The surface this binder covers is a strand, the loops around it and a neighbouring helix in a Lacibacter protein containing a transcriptional coactivator p15 (PC4) C-terminal domain. The binder is a nanobody of 112 residues, numbered sequentially along the chain rather than by an antibody scheme.

Target: MSSNSFHIMVETKTKGKFRMEVEHYYSSAQVERFKIKGKNDRYILMEKRLDLKRQPWKVTKVDINTSNYQEAAMALRDMQDAIDSYLNQKGNKKEP

Starting binder: EVQLVESGGGLVQAGGSLRLSCVASGIDFDNNLMAWYRQPPGNERDWVATISNGKIHYADSVKGRFTVSRDNAKNTLYLQMNSLEPEDTATYYCWDLSYQIWGQGTLVTVSS

Predicted complex (target, then binder):
Amino acid sequence: MSSNSFHIMVETKTKGKFRMEVEHYYSSAQVERFKIKGKNDRYILMEKRLDLKRQPWKVTKVDINTSNYQEAAMALRDMQDAIDSYLNQKGNKKEP
Amino acid sequence: EVQLVESGGGLVQAGGSLRLSCVASGIDFDNNLMAWYRQPPGNERDWVATISNGKIHYADSVKGRFTVSRDNAKNTLYLQMNSLEPEDTATYYCWDLSYQIWGQGTLVTVSS
Repeated sequence: MSSNSFHIMVETKTKGKFRMEVEHYYSSAQVERFKIKGKNDRYILMEKRLDLKRQPWKVTKVDINTSNYQEAAMALRDMQDAIDSYLNQKGNKKEP
Repeated sequence: EVQLVESGGGLVQAGGSLRLSCVASGIDFDNNLMAWYRQPPGNERDWVATISNGKIHYADSVKGRFTVSRDNAKNTLYLQMNSLEPEDTATYYCWDLSYQIWGQGTLVTVSS
């Protein structure tokens, strides 16, 4: 089992819950980077800046071209919240 | 205090052109995933175009008439709208997909 992978649950109002695999593929004192795997080899890339107090999350890759933008935006925020919960449980700082 | 501010909307006759701007502040703008959406009166917001990783995708209804560009030095995303039709009447919104932030919108009215 890779120590860099975990699962999150994402719930939508119209489609129910989805379990998604997340790979924590980069970690430093300033930034954490995550790959969230979806169906059909699709994936989302996100990073979280650890040195920012506001707006620390940034989506760096996602495929969106749909009129369901509100549901997509909520799902992205739910993924960020789930990863934040994971990080808080595991700690998100590196120590020498 | 991340903000997006759209401008350039107004009244234009069918066949005319407008250029919309979306100015970002409080974030790193370079290569952010950005999109334009529009909301026709009484309808839901519809996707117009997305710029992602140097590629631009357009809804079928605007292909060939609308062009997206960006100027990273000015933190500005543009939407050039040509050959406007009354069906293009809407409030146009800029969305920063990377930070999931919407602008306030700018109204475009196309008269026949």

At the outset, the binder's CDR1 loop lies along the target's strand at Lys58 to Lys61, while CDR3 reaches both that strand and the helix running through Tyr69 to Gln80. All structures and binding outcomes here are computed, not measured. Each round makes swaps in the template, the best design up to that point.

## Round 1: position 100

Is the variant with arginine in place of CDR3's Gln100 predicted to be a stronger binder?

Result: No, weaker, and the template stays. Glutamine rests against the target's Leu76 and hydrogen-bonds to Arg77 and Gln80. The variant cannot be placed reliably, but a positive charge beside Arg77 is a plausible liability.

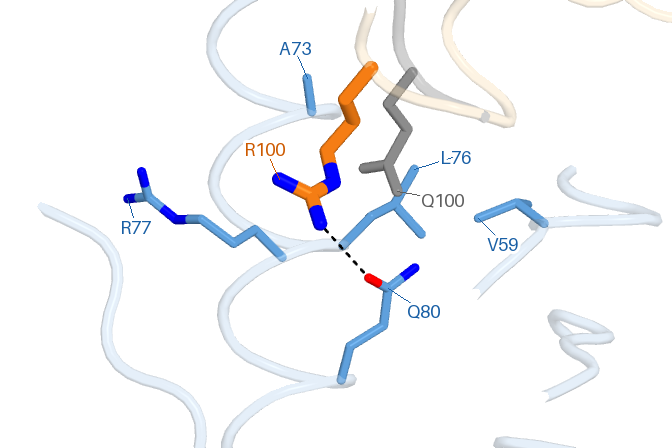
Arginine in place of Gln100 near the target's Leu76, Arg77 and Gln80, with the old side chain gray, the new one orange and target residues blue. Throughout, dashed lines are the polar contacts of just the one model drawn; the text follows the consensus of the predictions, so the two can differ.

## Round 2: positions 28, 32 and 57

With alanine in place of Asp28 and phenylalanine in place of Asn32 in CDR1, plus lysine in place of His57 in CDR2, is the binder predicted to attach better?

Result: Yes, better, and all three swaps enter the template. Asn32 hydrogen-bonds to the target's Lys58, whereas phenylalanine spreads over Val59, Thr60, Lys61 and Val62. Ala28 has no lasting contact, and Lys57 only grazes the target's Tyr69. The binder shifts, and its Asp30 forms a salt bridge with Lys58. The added nonpolar contact may help, but no single swap can take the credit.

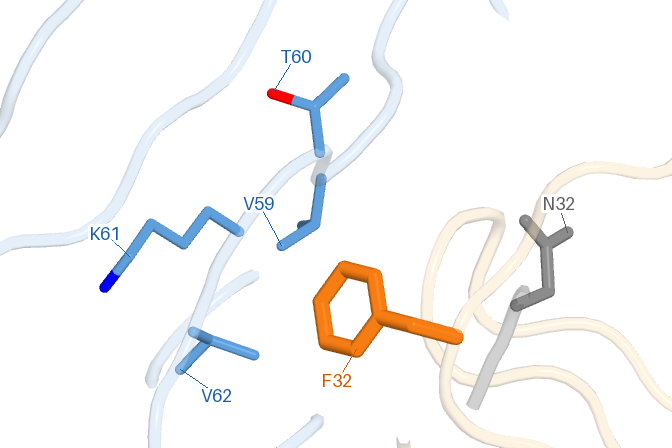
Phenylalanine in place of Asn32 by the target's Val59 to Val62, with the old binder laid onto the new pose.

## Round 3: position 98

Is isoleucine in place of CDR3's Ser98 a predicted upgrade?

Result: No, a large downgrade, so serine stays. Ser98 hydrogen-bonds to the backbone of the target's Val59 through both its backbone and its side chain. Isoleucine yields no trustworthy structure; it lacks the hydroxyl and may crowd this close pairing.

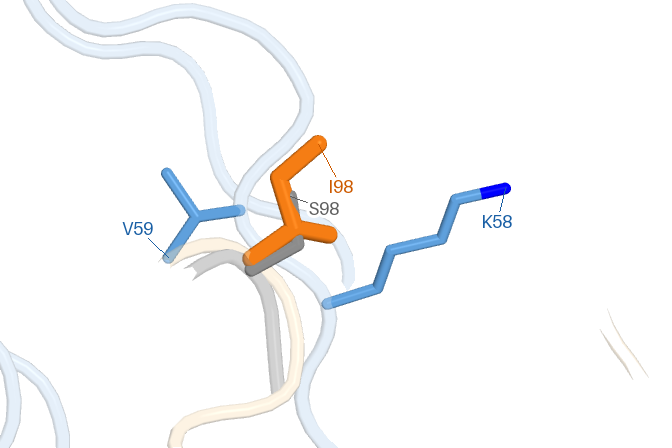
Isoleucine in place of Ser98 by the target's Lys58 and Val59.

## Round 4: position 32

True or false: methionine in place of Phe32 raises predicted affinity.

Result: False; it stays about level, and the template is unchanged. Methionine keeps the target's Val59 and Thr60 but lets go of Lys61 and Val62, while the binder's Gln100 picks up Leu76. An aromatic ring appears dispensable here.

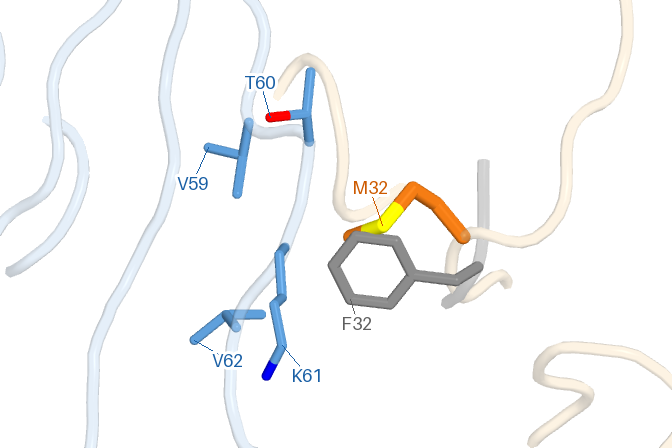
Methionine in place of Phe32 by the target's Val59 to Val62.

## Round 5: position 50

In what direction, if any, does phenylalanine in place of CDR2's Thr50 move predicted binding?

Result: Downward, so threonine stays. Both side chains lie against the target's Tyr69, and the binder's Tyr37 even gains a hydrogen bond to the backbone of Gln70. The contacts do not explain the decline.

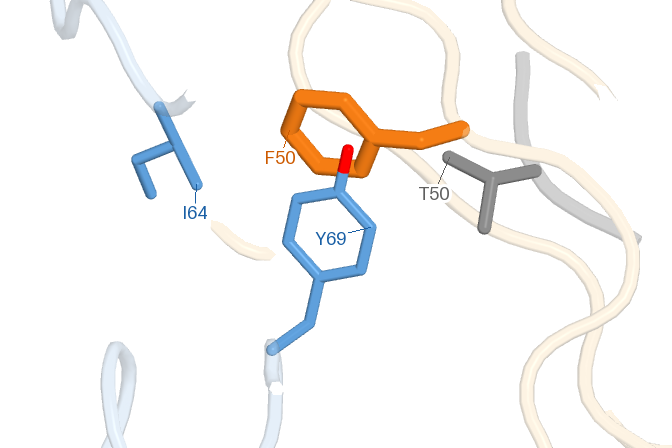
Phenylalanine in place of Thr50 by the target's Ile64 and Tyr69.

## Round 6: position 99

Does tryptophan in place of CDR3's Tyr99 make a stronger binder in the model?

Result: No, a weaker one, and it is dropped. Tryptophan keeps tyrosine's contact with the target's Lys58, reaches Leu52 and makes a backbone hydrogen bond to Gln55. The binder's Val2 loses its own bond to Gln55, so the larger ring may gain contacts at a neighbour's expense.

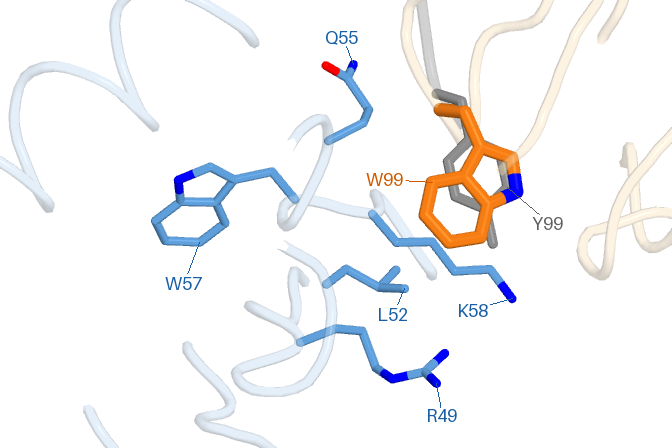
Tryptophan in place of Tyr99 by the target's Leu52, Gln55 and Lys58.

## Round 7: position 32

With isoleucine in place of Phe32, is the binder expected to attach better?

Result: Yes, better, and Ile32 joins the template. Of the stretch that phenylalanine covers, isoleucine keeps only the target's Val59. Elsewhere, the binder's Tyr37 gains a hydrogen bond to Gln70 and Trp95 settles against that same residue. The benefit may come from better seating on the helix.

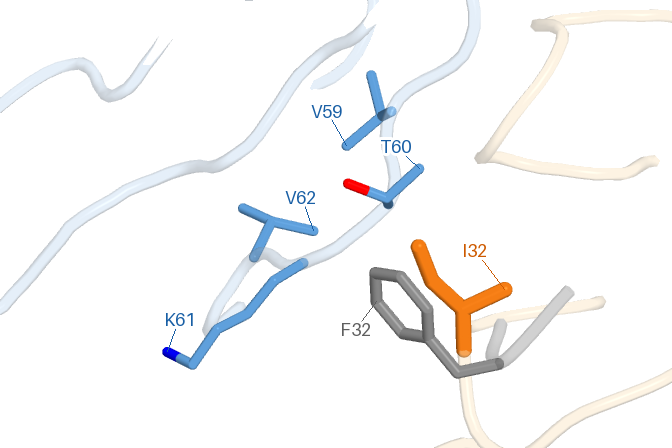
Isoleucine in place of Phe32 by the target's Val59 to Val62.

## Round 8: position 32

Is tyrosine in place of Ile32 an upgrade in computed binding?

Result: No, a downgrade, and isoleucine stays. Tyrosine leaves the target's Val59 for Thr60 and Lys61, hydrogen-bonding to the Thr60 backbone. The binder's Tyr37 and Trp95 lose their hold on Gln70, which the new bond apparently cannot repay.

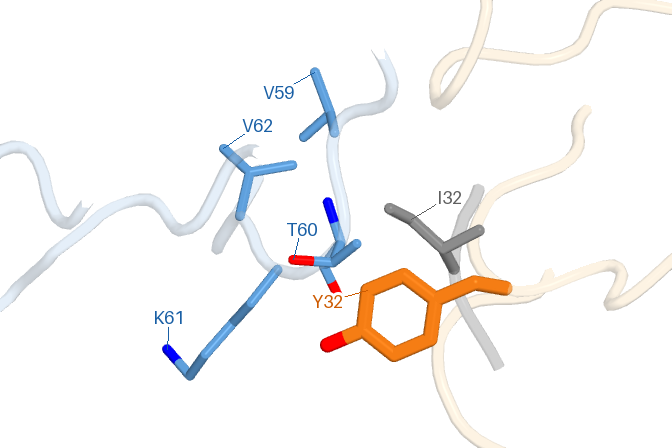
Tyrosine in place of Ile32 by the target's Val59 to Val62.

## Round 9: positions 31, 32 and 100

True or false: leucine in place of CDR1's Asn31, phenylalanine in place of Ile32 and arginine in place of Gln100 together boost predicted affinity.

Result: False; it falls sharply, and none is kept. Position 31 has no lasting contact either way. Phe32 leaves the target's Val59 and only brushes Thr60, and the Gln70 contacts disappear. Arg100 gains Ala73 and a hydrogen bond to Gln80, but puts its positive charge close to Arg77, suggesting repulsion.

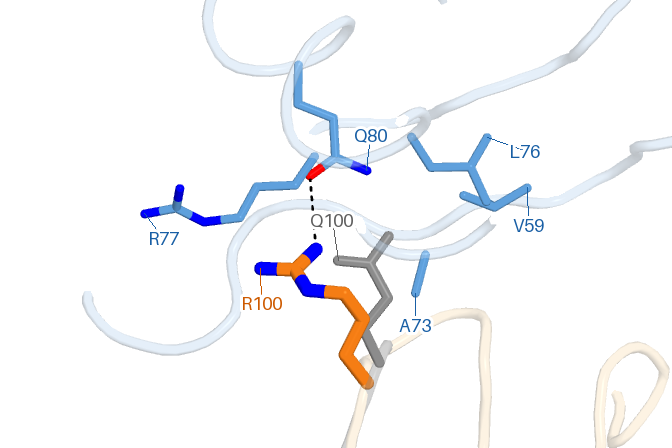
Arginine in place of Gln100 by the target's Ala73, Arg77 and Gln80.

## Round 10: positions 31 and 32

Which way does predicted binding move with just leucine in place of Asn31 and phenylalanine in place of Ile32?

Result: Upward, and both enter the template. Phe32 again extends from the target's Val59 to Val62. Only Arg100 separates this design from round 9, which pins that loss on arginine. Only Leu31 separates it from the round 2 design, so leucine seems to help, although it has no steady target contact to explain why.

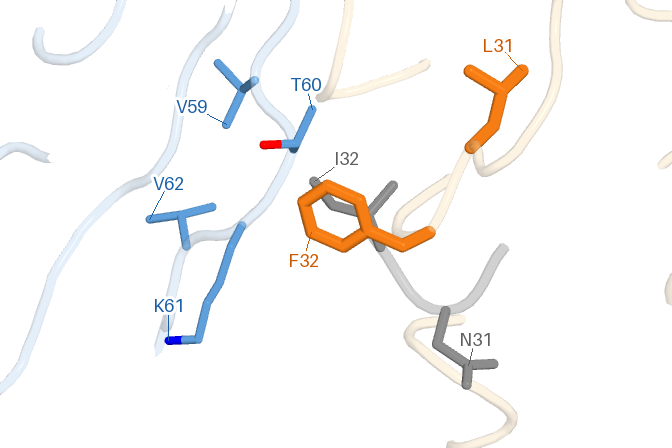
Leucine in place of Asn31 and phenylalanine in place of Ile32, with the target's Val59 to Val62.

## Round 11: position 98

Is the variant with tyrosine in place of Ser98 predicted to be a stronger binder?

Result: No, far weaker, so serine stays. The variant has no dependable placement. Tyrosine has a hydroxyl, but at the end of a bulky ring, where it probably cannot reproduce serine's bond to the target's Val59 backbone.

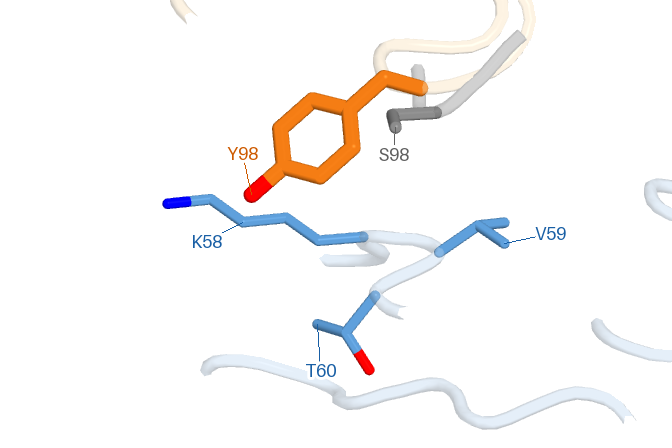
Tyrosine in place of Ser98 by the target's Lys58, Val59 and Thr60.

## Round 12: position 97

With isoleucine in place of CDR3's Leu97, does the modelled binder attach better?

Result: No, much less well, and leucine stays. Leucine nestles among the target's Ile64, Ala73 and Leu76; isoleucine merely skims Val59, Val62, Ile64 and Leu76. The binder shifts, and its Phe32 loses Val59 to Lys61. These side chains are the same size, so branching nearer the backbone probably spoils the fit.

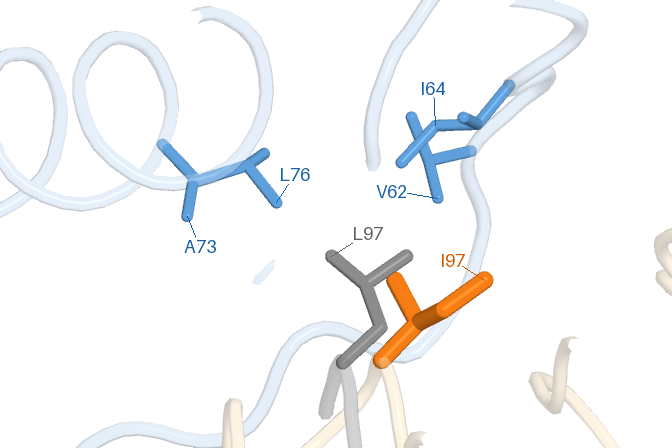
Isoleucine in place of Leu97 by the target's Ile64, Ala73 and Leu76.

## Round 13: positions 98 and 100

Is methionine in place of both Ser98 and Gln100 a predicted upgrade?

Result: No, a steep downgrade, and neither is kept. The template's residues hydrogen-bond to the target's Val59 and Arg77 respectively, a job methionine's side chain suits poorly. The variant's structure is uncertain, and the two effects cannot be separated.

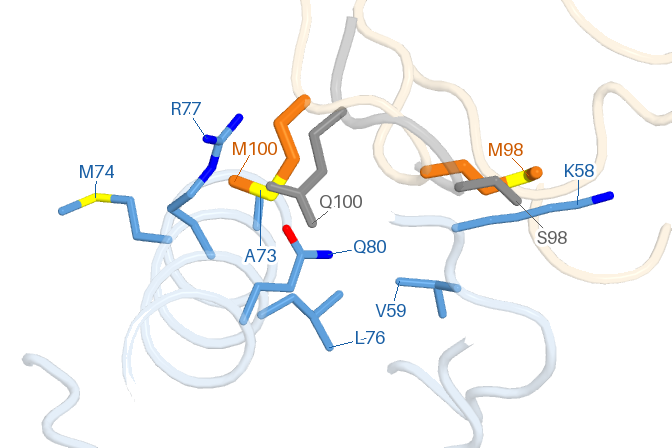
Methionine in place of Ser98 and Gln100 by the target's Val59, Leu76 and Arg77.

## Round 14: positions 29, 30 and 32

True or false: tyrosine in place of Phe29, alanine in place of Asp30 and tryptophan in place of Phe32, all in CDR1, lift computed affinity.

Result: False; it drops steeply, and the template stands. There, Phe29's backbone hydrogen-bonds to the target's Lys58, Asp30 grazes that lysine and Phe32 covers the adjoining stretch. No reliable structure emerges for the variant, leaving the cause open.

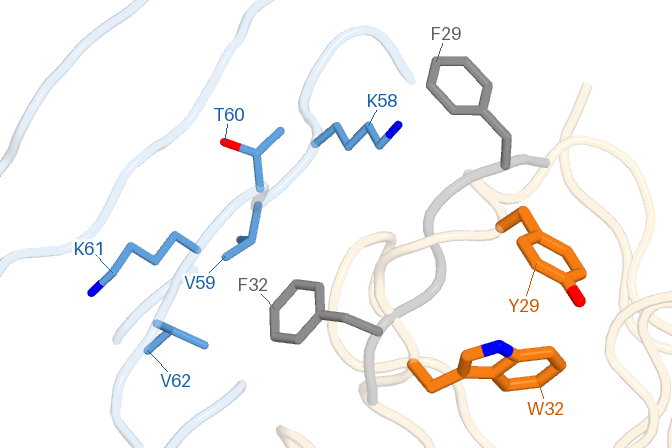
Tyrosine in place of Phe29 and tryptophan in place of Phe32 by the target's Lys58 to Val62.

## Round 15: position 29

In what direction, if any, does tyrosine in place of Phe29 alone move predicted binding?

Result: Far downward, so phenylalanine stays. The backbone bond to the target's Lys58 survives, and the binder's Trp95 loses Gln70, which hardly explains so large a fall. This swap could by itself account for round 14.

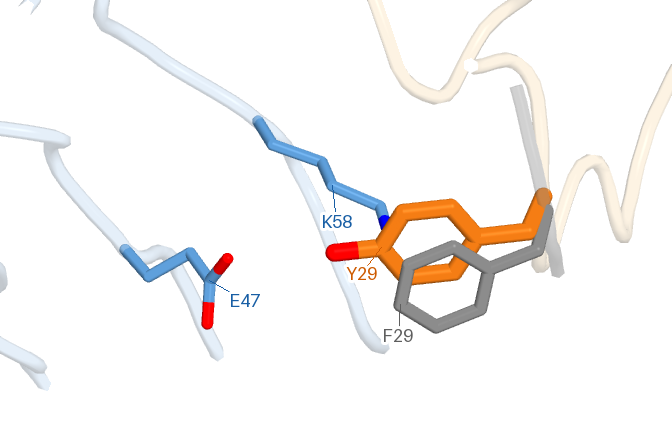
Tyrosine in place of Phe29 by the target's Glu47 and Lys58.

## Round 16: positions 50 and 97

Do tryptophan in place of Thr50 and tyrosine in place of Leu97 make a stronger predicted binder?

Result: No, a far weaker one, and both are dropped. Threonine meets the target's Tyr69, and leucine fills the patch beside Ile64. The variant cannot be positioned with confidence; either large ring might crowd its site.

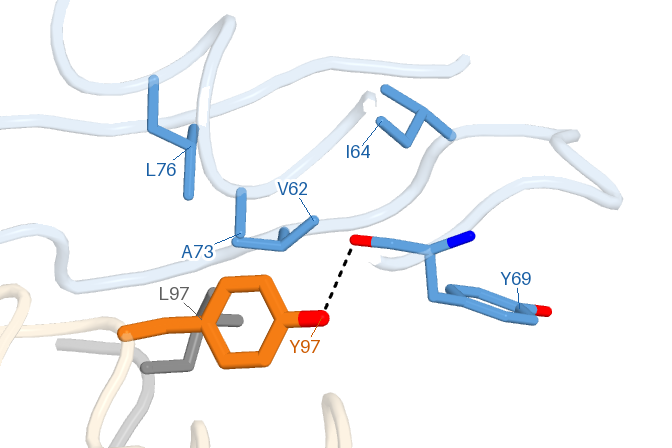
Tyrosine in place of Leu97 by the target's Ile64, Ala73 and Leu76.

## Round 17: positions 30 and 97

With tyrosine in place of Asp30 and valine in place of Leu97, is the binder expected to attach better?

Result: No, much less well, and the template stands. Tyr30, like aspartate, only brushes the target's Lys58. Valine keeps Ile64 but loses Ala73 and Leu76, and the binder shifts, pulling its Tyr37 off Gln70. Valine's shorter reach is a likely cause, though it is not tested alone.

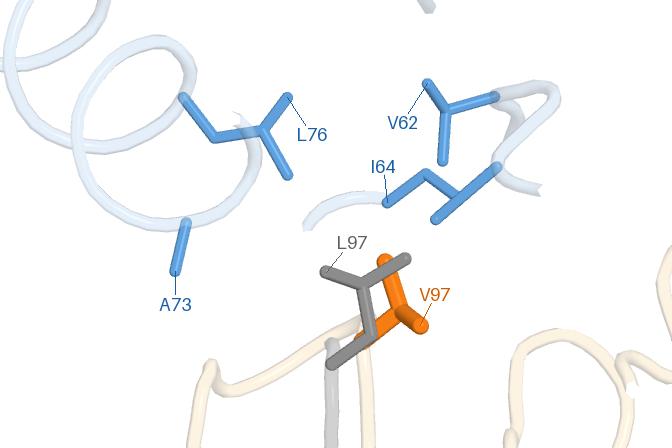
Valine in place of Leu97 by the target's Ile64, Ala73 and Leu76.

## The design and its target

The best design overall comes from round 10 and carries Ala28, Leu31, Phe32 and Lys57. It is predicted to bind far better than the starting binder, with a confidently modelled interface.

Final binder: EVQLVESGGGLVQAGGSLRLSCVASGIAFDLFLMAWYRQPPGNERDWVATISNGKIKYADSVKGRFTVSRDNAKNTLYLQMNSLEPEDTATYYCWDLSYQIWGQGTLVTVSS

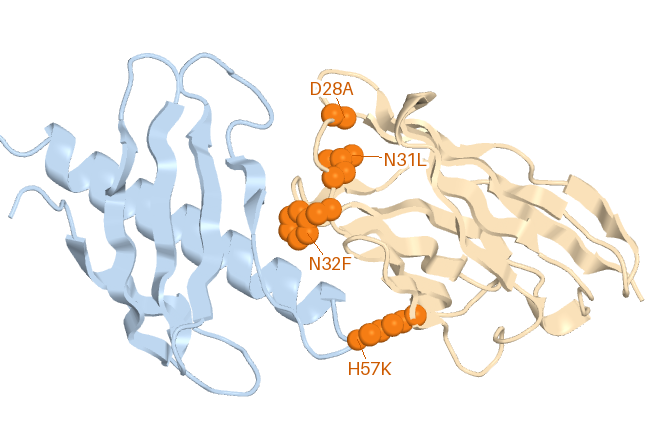
The final complex, with the target pale blue, the binder pale orange and side chains that differ from the start as orange spheres.

The predictions favor keeping the binder's CDR3 intact: leucine at 97 for the target's nonpolar Ile64, Ala73 and Leu76, small serine at 98 for the Val59 backbone, tyrosine at 99 against Lys58, and neutral, polar glutamine at 100 beside Arg77. In CDR1 they favor phenylalanine at 29 and a nonpolar side chain at 32 touching Val59, best of all phenylalanine paired with Leu31. The binder's Tyr37, Trp47, Thr50 and Trp95 hold the helix around Tyr69 and Gln70, though of these only Thr50 is varied.

The predictions disfavor a positive charge facing the target's Arg77, bulk at binder positions 50, 98 and 99, tyrosine at 29 or 32, and reshaping Leu97, even into a close chemical relative.